# Fitting a nanobody to a DUF177 domain-containing protein

The surface this nanobody covers centres on a helix, flanked by strands and loops, in a DUF177 domain-containing protein from Campylobacterales. All structures and binding changes here are computed, not measured.

Target sequence: MKIEFRKLPTVKKDFSTSLLSVKFEGTFCKISSTLAKFETTLRGTIECACCRCSETDTLDLDETFDFLVSDRVHKNEESEDLIIELNNDIIDFDEIIQSEVASFQSEYYLCDTCKENNEDFEKEF

Starting nanobody: EVQLVESGGGLVQPGGSLRLSCAASGVTYSSYVMGWFRQAPGKGREFVATHTPIGNSYRTNYADSVKGRFTISRDNAGNSVYLQMNSLRAEDTAVYYCLFLELAPPGSLSYPAYWGQGTQVTVSS

Structure prediction before any mutation:
């Protein structure tokens, strides 16, 4: 799902979309001429390869994901919020899902079996 | 095929600094999550930091144990990721591994992971 930044409402609007096994839901609205606020959840399942044994593992996603979107380079030193700077004023929801899933996957790399062994095994690819 | 080579490890005194580098070869024109993990003797591999592309921006995440002391950065032109480690402590002693997650193709949630061979960091008086 894609939406133009300039078409975002100033009153909160509900949205629901999915990419494969992940559901991305919440609200969005403009909070200024250059910023929009998203209050969202990501829910579903994803596949990760264990960094030790390379076997596919399934992880459950149930995350609150709140962020800002900007149509330009934006500096906000008063906030620790994530600000996503857009390409060509397009909000690509699939790209946002992909990025958040990748961030989550990048923090998880041992399957249950490898965690229990707590030993080095052959290198993974 | 993507191959990763870490460098910059070594022996340093507590309170010292090191800068780790990881260079990739065989990369595609895909976007990558870039990150660092570490493994201390007798422990499992643990997350240190990630640098994730999203829109025209990047998201950084740090393990709580390194926040304020470590800084992750990247050089897309050189397909490299860096870890600046300041105020080093004995508990930072570990083999440090870099990670690249390939963010392709669009509409996929299954991201190939590539790991380096590791570089030893030893913090000792």

Numbering is sequential along each chain and follows no antibody scheme. At the start, the binder's CDR2 loop lies against the target strand around Glu85, while its CDR3 loop and framework cover much of the helix from Gln98 to Glu107. Each mutant is made from, and compared with, the best design so far, called the template.

## 1. V33N/S108Q/Y111H

V33N/S108Q/Y111H: keep or toss? Toss; predicted binding worsens.

Binder Tyr111 packs against target Ala102 and Gln105 and hydrogen-bonds to the Gln98 backbone, whereas histidine makes only a bond to Gln105. Binder Asn33 adds hydrogen bonds to target Ala102 and Ser106, and Gln108 keeps its backbone bond to target Gln98. Lost tyrosine packing may outweigh the new bonds, but no mutation is isolated.

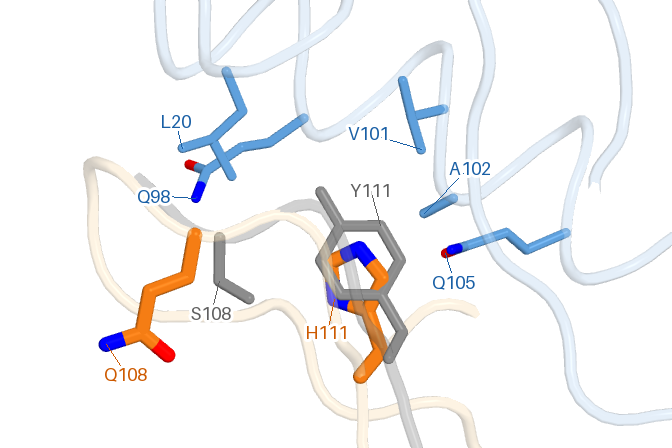
Y111H and S108Q near target Leu20, Gln98, Ala102 and Gln105, with old side chains gray, new ones orange and target residues blue. These views use one predicted model apiece and draw its polar contacts as dashes; the description keeps to bonds found in a majority of the models.

## 2. A113W

If the template acquires A113W, which way does binding move? Probably nowhere; the prediction stays about flat.

In CDR3, Ala113 only grazes target Tyr109, while tryptophan rests against target Ala49 and Gln105. The extra contact brings no clear benefit, so alanine stays.

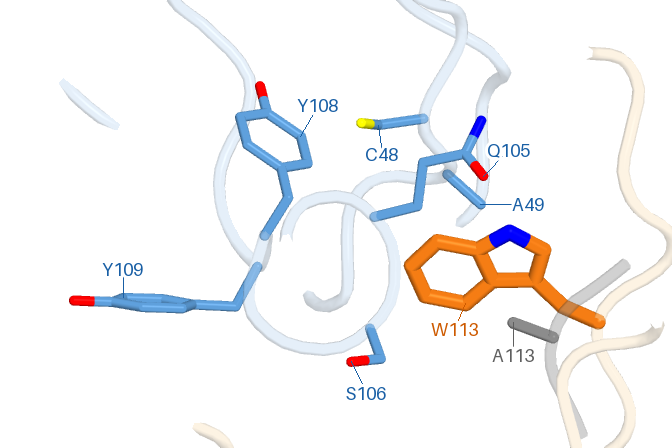
A113W with target Ala49, Gln105 and Tyr109.

## 3. Y29S/T50S/A104G

Up, down or flat: where does Y29S/T50S/A104G send predicted binding? Up.

In CDR2, Ser50 hydrogen-bonds to target Ser106, where threonine only packed. In CDR3, Gly104 brushes target Gln98, and binder Tyr111 gains a backbone bond to target Gln105. CDR1 position 29 has no lasting contact either way. Smaller side chains may let the loops settle closer, though the credit cannot be divided. All three mutations enter the template.

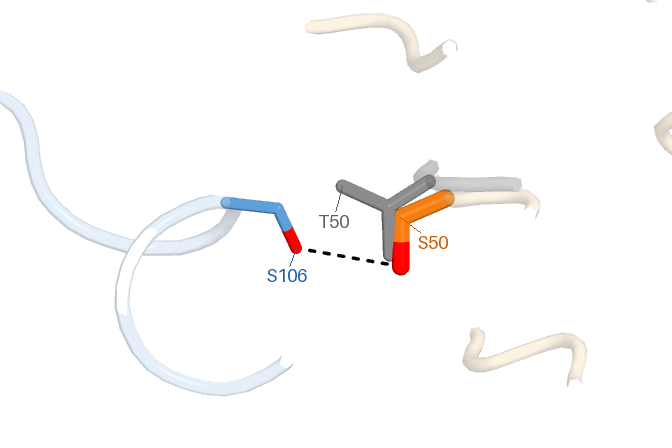
T50S beside target Ser106.

## 4. V33M/T52L/G55R

Is V33M/T52L/G55R a gain or a loss for binding? A large predicted loss.

In the template, binder Val33 and Thr52 sit against target Ala102 and Ser103 respectively, and Gly55 skims target Glu85 and Glu95. The mutant cannot be placed reliably on the target, so its contacts are unknown. All three side chains grow, making crowding a plausible cause. The template stands.

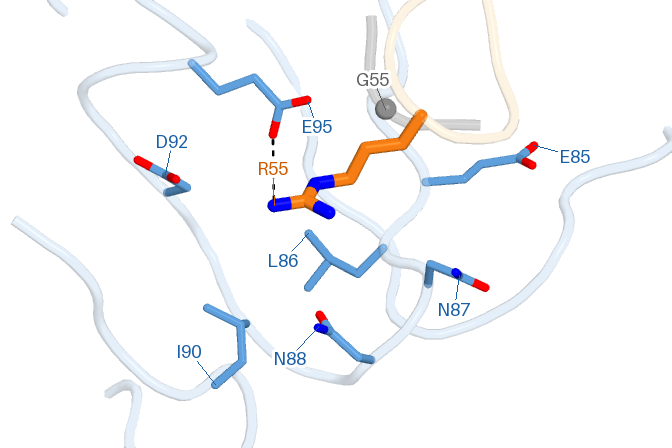
G55R with target Glu85, Asn87, Asp92 and Glu95.

## 5. S110E

Before S110E goes on the order sheet, is it expected to hurt binding? No, it is essentially neutral.

Neither serine nor glutamate at this CDR3 position holds a steady contact, so the new charge apparently finds no partner. Binder Thr52 picks up packing against target Ser99, but the mutation is not kept.

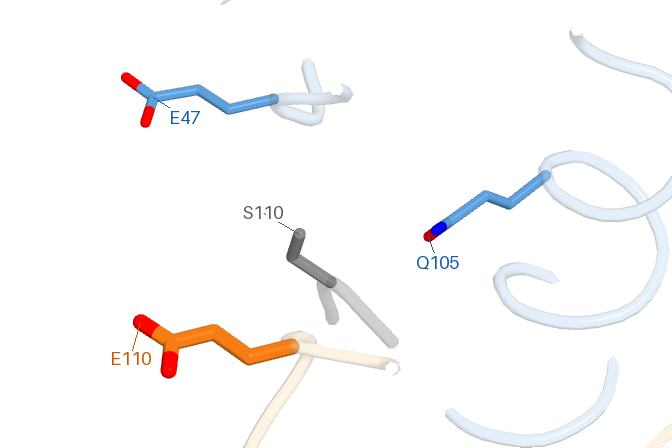
S110E with target Glu47 and Gln105.

## 6. P112T

Relative to the template, is P112T expected to raise or lower binding? Raise it, most likely.

Neither residue at this CDR3 position engages the target, but the surrounding contacts shift. Binder Tyr111 gives up target Ala102 and its backbone bond to Gln105, instead packing against Cys48 and bonding to the Ala49 backbone. Binder Leu103 takes up target Ala102, while Leu109 leaves target Val22. Removing proline's backbone constraint may let the loop seat better. Thr112 joins the template.

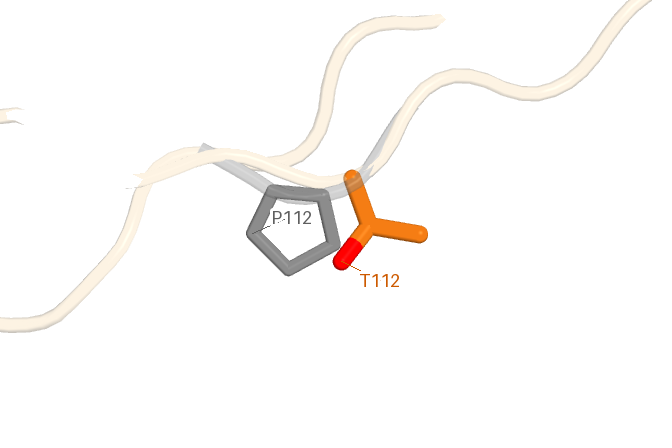
P112T, with no target residue close enough to draw.

## 7. T52P/L99V/G107Q

Keep or toss T52P/L99V/G107Q? Toss; modelled binding weakens.

Binder Thr52 and Leu99 lean on target Ser103 and Ser106 respectively, and proline and the shorter valine lose those contacts. CDR2 also loses hydrogen bonds to target Ile83, Asn87 and Ser99, so proline may distort that loop, though its effect is not isolated. Binder position 107 stays at the margin, near target Leu19 and Leu20.

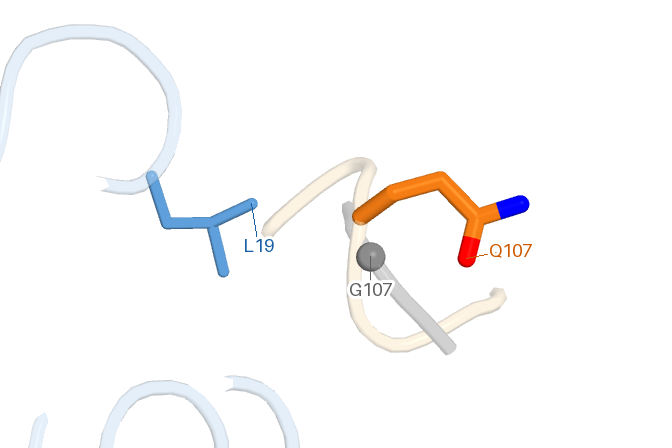
G107Q near target Leu19.

## 8. V33F/P53G/Y111I

Suppose the template takes on V33F/P53G/Y111I: where does binding go? Sharply downward, the prediction says.

Binder Phe33 keeps valine's contact with target Ser106 but loses Ala102. Gly53 drops proline's backbone bond to target Ser99. Ile111 still meets target Gln105, but not Cys48 or the Ala49 backbone. Losses across all three binding loops may add up, and the mutant is set aside.

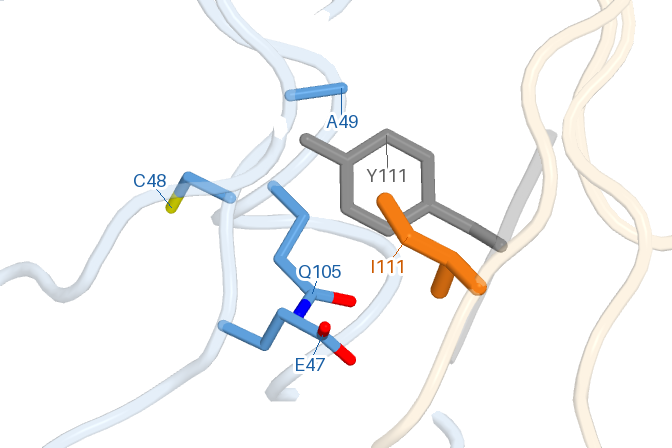
Y111I with target Glu47, Cys48, Ala49 and Gln105.

## 9. T52A/N56M/L101Y

Is computed binding up, down or flat with T52A/N56M/L101Y? Down.

Binder Ala52 scarcely reaches target Ser103, threonine's packing partner. Met56 preserves the backbone pairing with target Glu85 but trades asparagine's hydrogen bond to Asn87 for packing. Tyr101, like leucine, lies against target Gln105 and Ser106. The CDR2 mutations seem the likelier causes, and the template is unchanged.

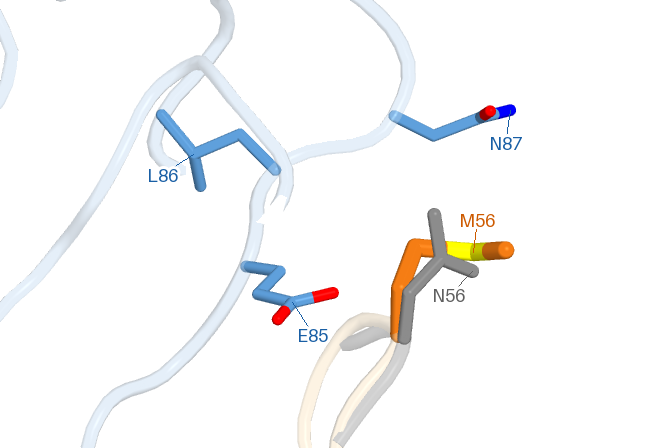
N56M beside target Glu85, Leu86 and Asn87.

## 10. S50I/I54L/G104N

Would S50I/I54L/G104N be a gain or a loss? A heavy loss in predicted binding.

Binder Ser50 now touches the helix only lightly, whereas isoleucine presses against target Ser103, Ser106 and Glu107. Binder Ile54 spans target Ile84, Ile96 and Ser99, but leucine contacts Leu82 and Ile84, leaving the helix. Asn104 retains glycine's backbone bond to target Gln98. Greasy bulk on a polar patch, or the altered shape at 54, may be responsible. Nothing carries forward.

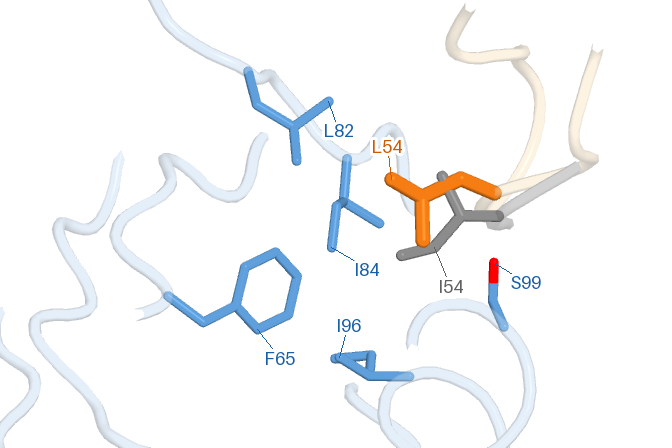
I54L among target Phe65, Leu82, Ile84, Ile96 and Ser99.

## 11. L99M

Before ordering L99M, should we expect binding to suffer? No, the prediction is about the same.

Methionine packs against target Ser106 just as leucine does, suggesting that this CDR3 position accepts either similarly sized hydrophobic side chain. Leucine remains.

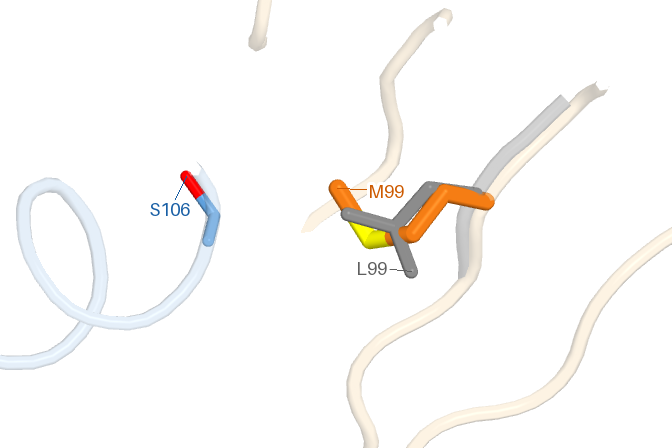
L99M beside target Ser106.

## 12. P53N/N56L/Y111N

Compared with the template, does P53N/N56L/Y111N raise or lower expected binding? It lowers it greatly.

Binder Asn53 loses the backbone bond to target Ser99. Leu56 still pairs with target Glu85, but its side chain cannot hydrogen-bond to Asn87. Asn111 bonds to target Gln105 while giving up tyrosine's packing and its bond to Ala49. Any of these losses could contribute, and the template stays.

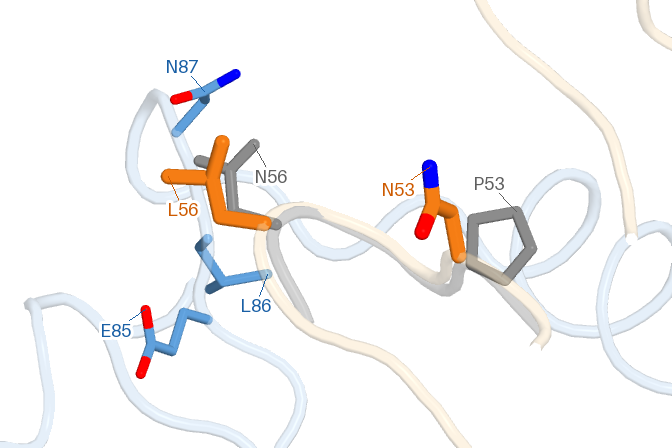
N56L and P53N with target Glu85, Leu86 and Asn87.

## 13. R59K

R59K: keep or toss, as far as binding goes? Keep; predicted binding improves.

In CDR2, lysine preserves arginine's salt bridge to target Glu100 and its packing against Leu82, though it no longer packs against Glu100. Binder Leu103 gains contact with target Gln98. The slimmer cation may fit better, but the contacts do not clearly explain the gain. Lys59 enters the template.

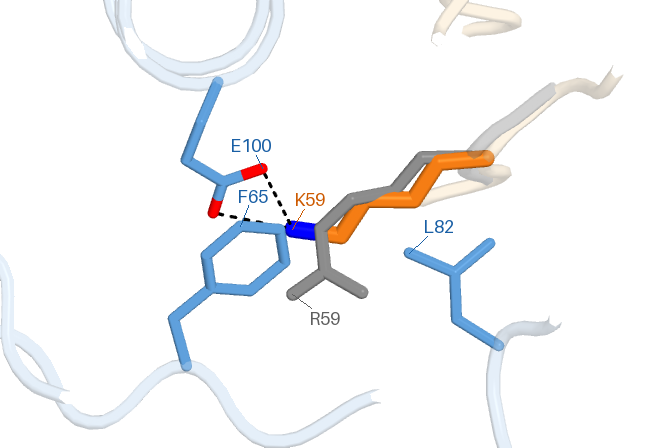
R59K with target Phe65, Leu82 and Glu100.

## 14. S108R

Were the template to acquire S108R, which way would binding move? Probably neither way, by the computation.

Binder Ser108 makes a backbone bond to target Gln98, while arginine merely brushes Gln98 and Leu20. Binder Leu103 also loses its packing there. These contacts appear dispensable here, but with nothing gained, serine stays.

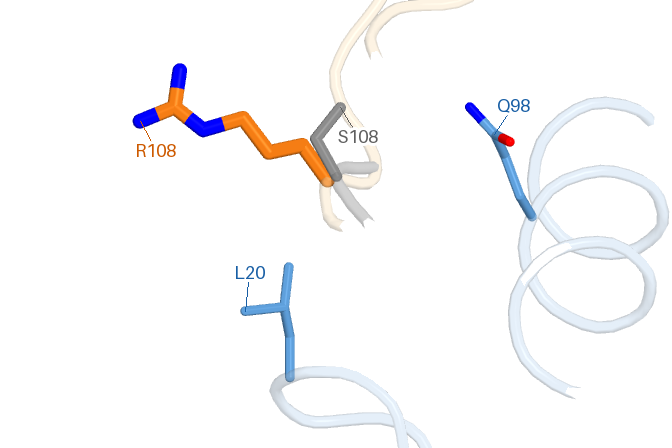
S108R near target Leu20 and Gln98.

## 15. K59R/P105D/Y111F

Up, down or flat for K59R/P105D/Y111F? Predicted binding goes down.

Binder Arg59 keeps the salt bridge to target Glu100 but reverses a favorable mutation. Asp105 loses proline's backbone bond to target Gln98. Phe111 packs broadly across target Glu47, Cys48, Ala49 and Gln105, yet has no hydroxyl for the Ala49 backbone. The reversal probably contributes, and the lost bonds may too. The template holds.

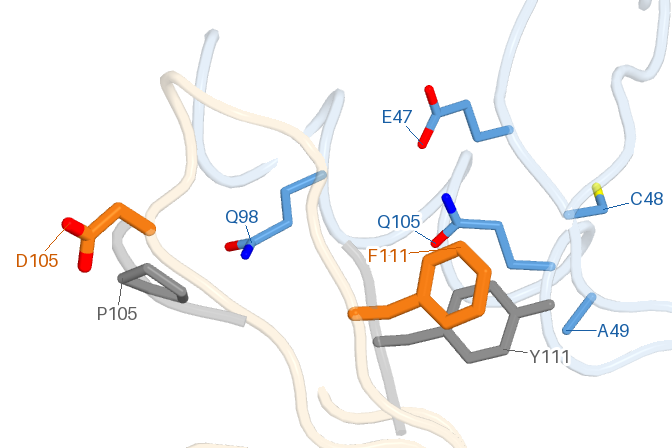
Y111F and P105D with target Glu47, Cys48, Ala49, Gln98 and Gln105.

## The resulting design

The best design carries Y29S/T50S/R59K/A104G/P112T. It is predicted to bind far better than the start, with a confidently modelled interface.

Final sequence: EVQLVESGGGLVQPGGSLRLSCAASGVTSSSYVMGWFRQAPGKGREFVASHTPIGNSYKTNYADSVKGRFTISRDNAGNSVYLQMNSLRAEDTAVYYCLFLELGPPGSLSYTAYWGQGTQVTVSS

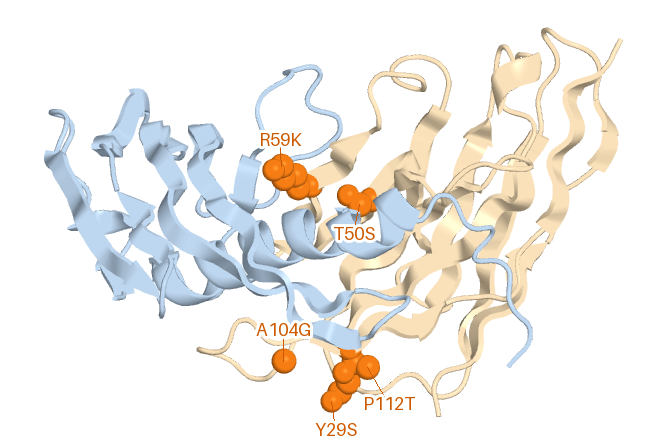
The final complex, with the target pale blue, the binder pale orange and side chains that differ from the start as orange spheres.

## What this target wants

In CDR2, the predictions favor lysine at 59 opposite target Glu100, and asparagine at 56 bonding to target Glu85 and Asn87. Binder Ile54 links strand to helix, beside Pro53. Facing the helix's small side chains, they favor compact binder residues: Val33, Ser50 and Thr52.

In CDR3, they favor tyrosine at 111, with a ring for target Cys48 and Gln105 and a hydroxyl for the Ala49 backbone, followed by threonine rather than proline. Binder leucines 99, 101, 103 and 109 cover the helix, while the loop's backbone bonds to target Gln98. Framework Phe37, Arg45, Phe47 and Trp115, never varied, cover the helix's end and nearby loops.

The predictions argue against adding bulk at binder positions 33, 50 and 52, putting hydrophobic residues at 56, or replacing Pro53 or Tyr111. Those warnings come from combined mutations, so they are less certain than the preferences for Lys59 and Thr112, each of which improves predicted binding on its own.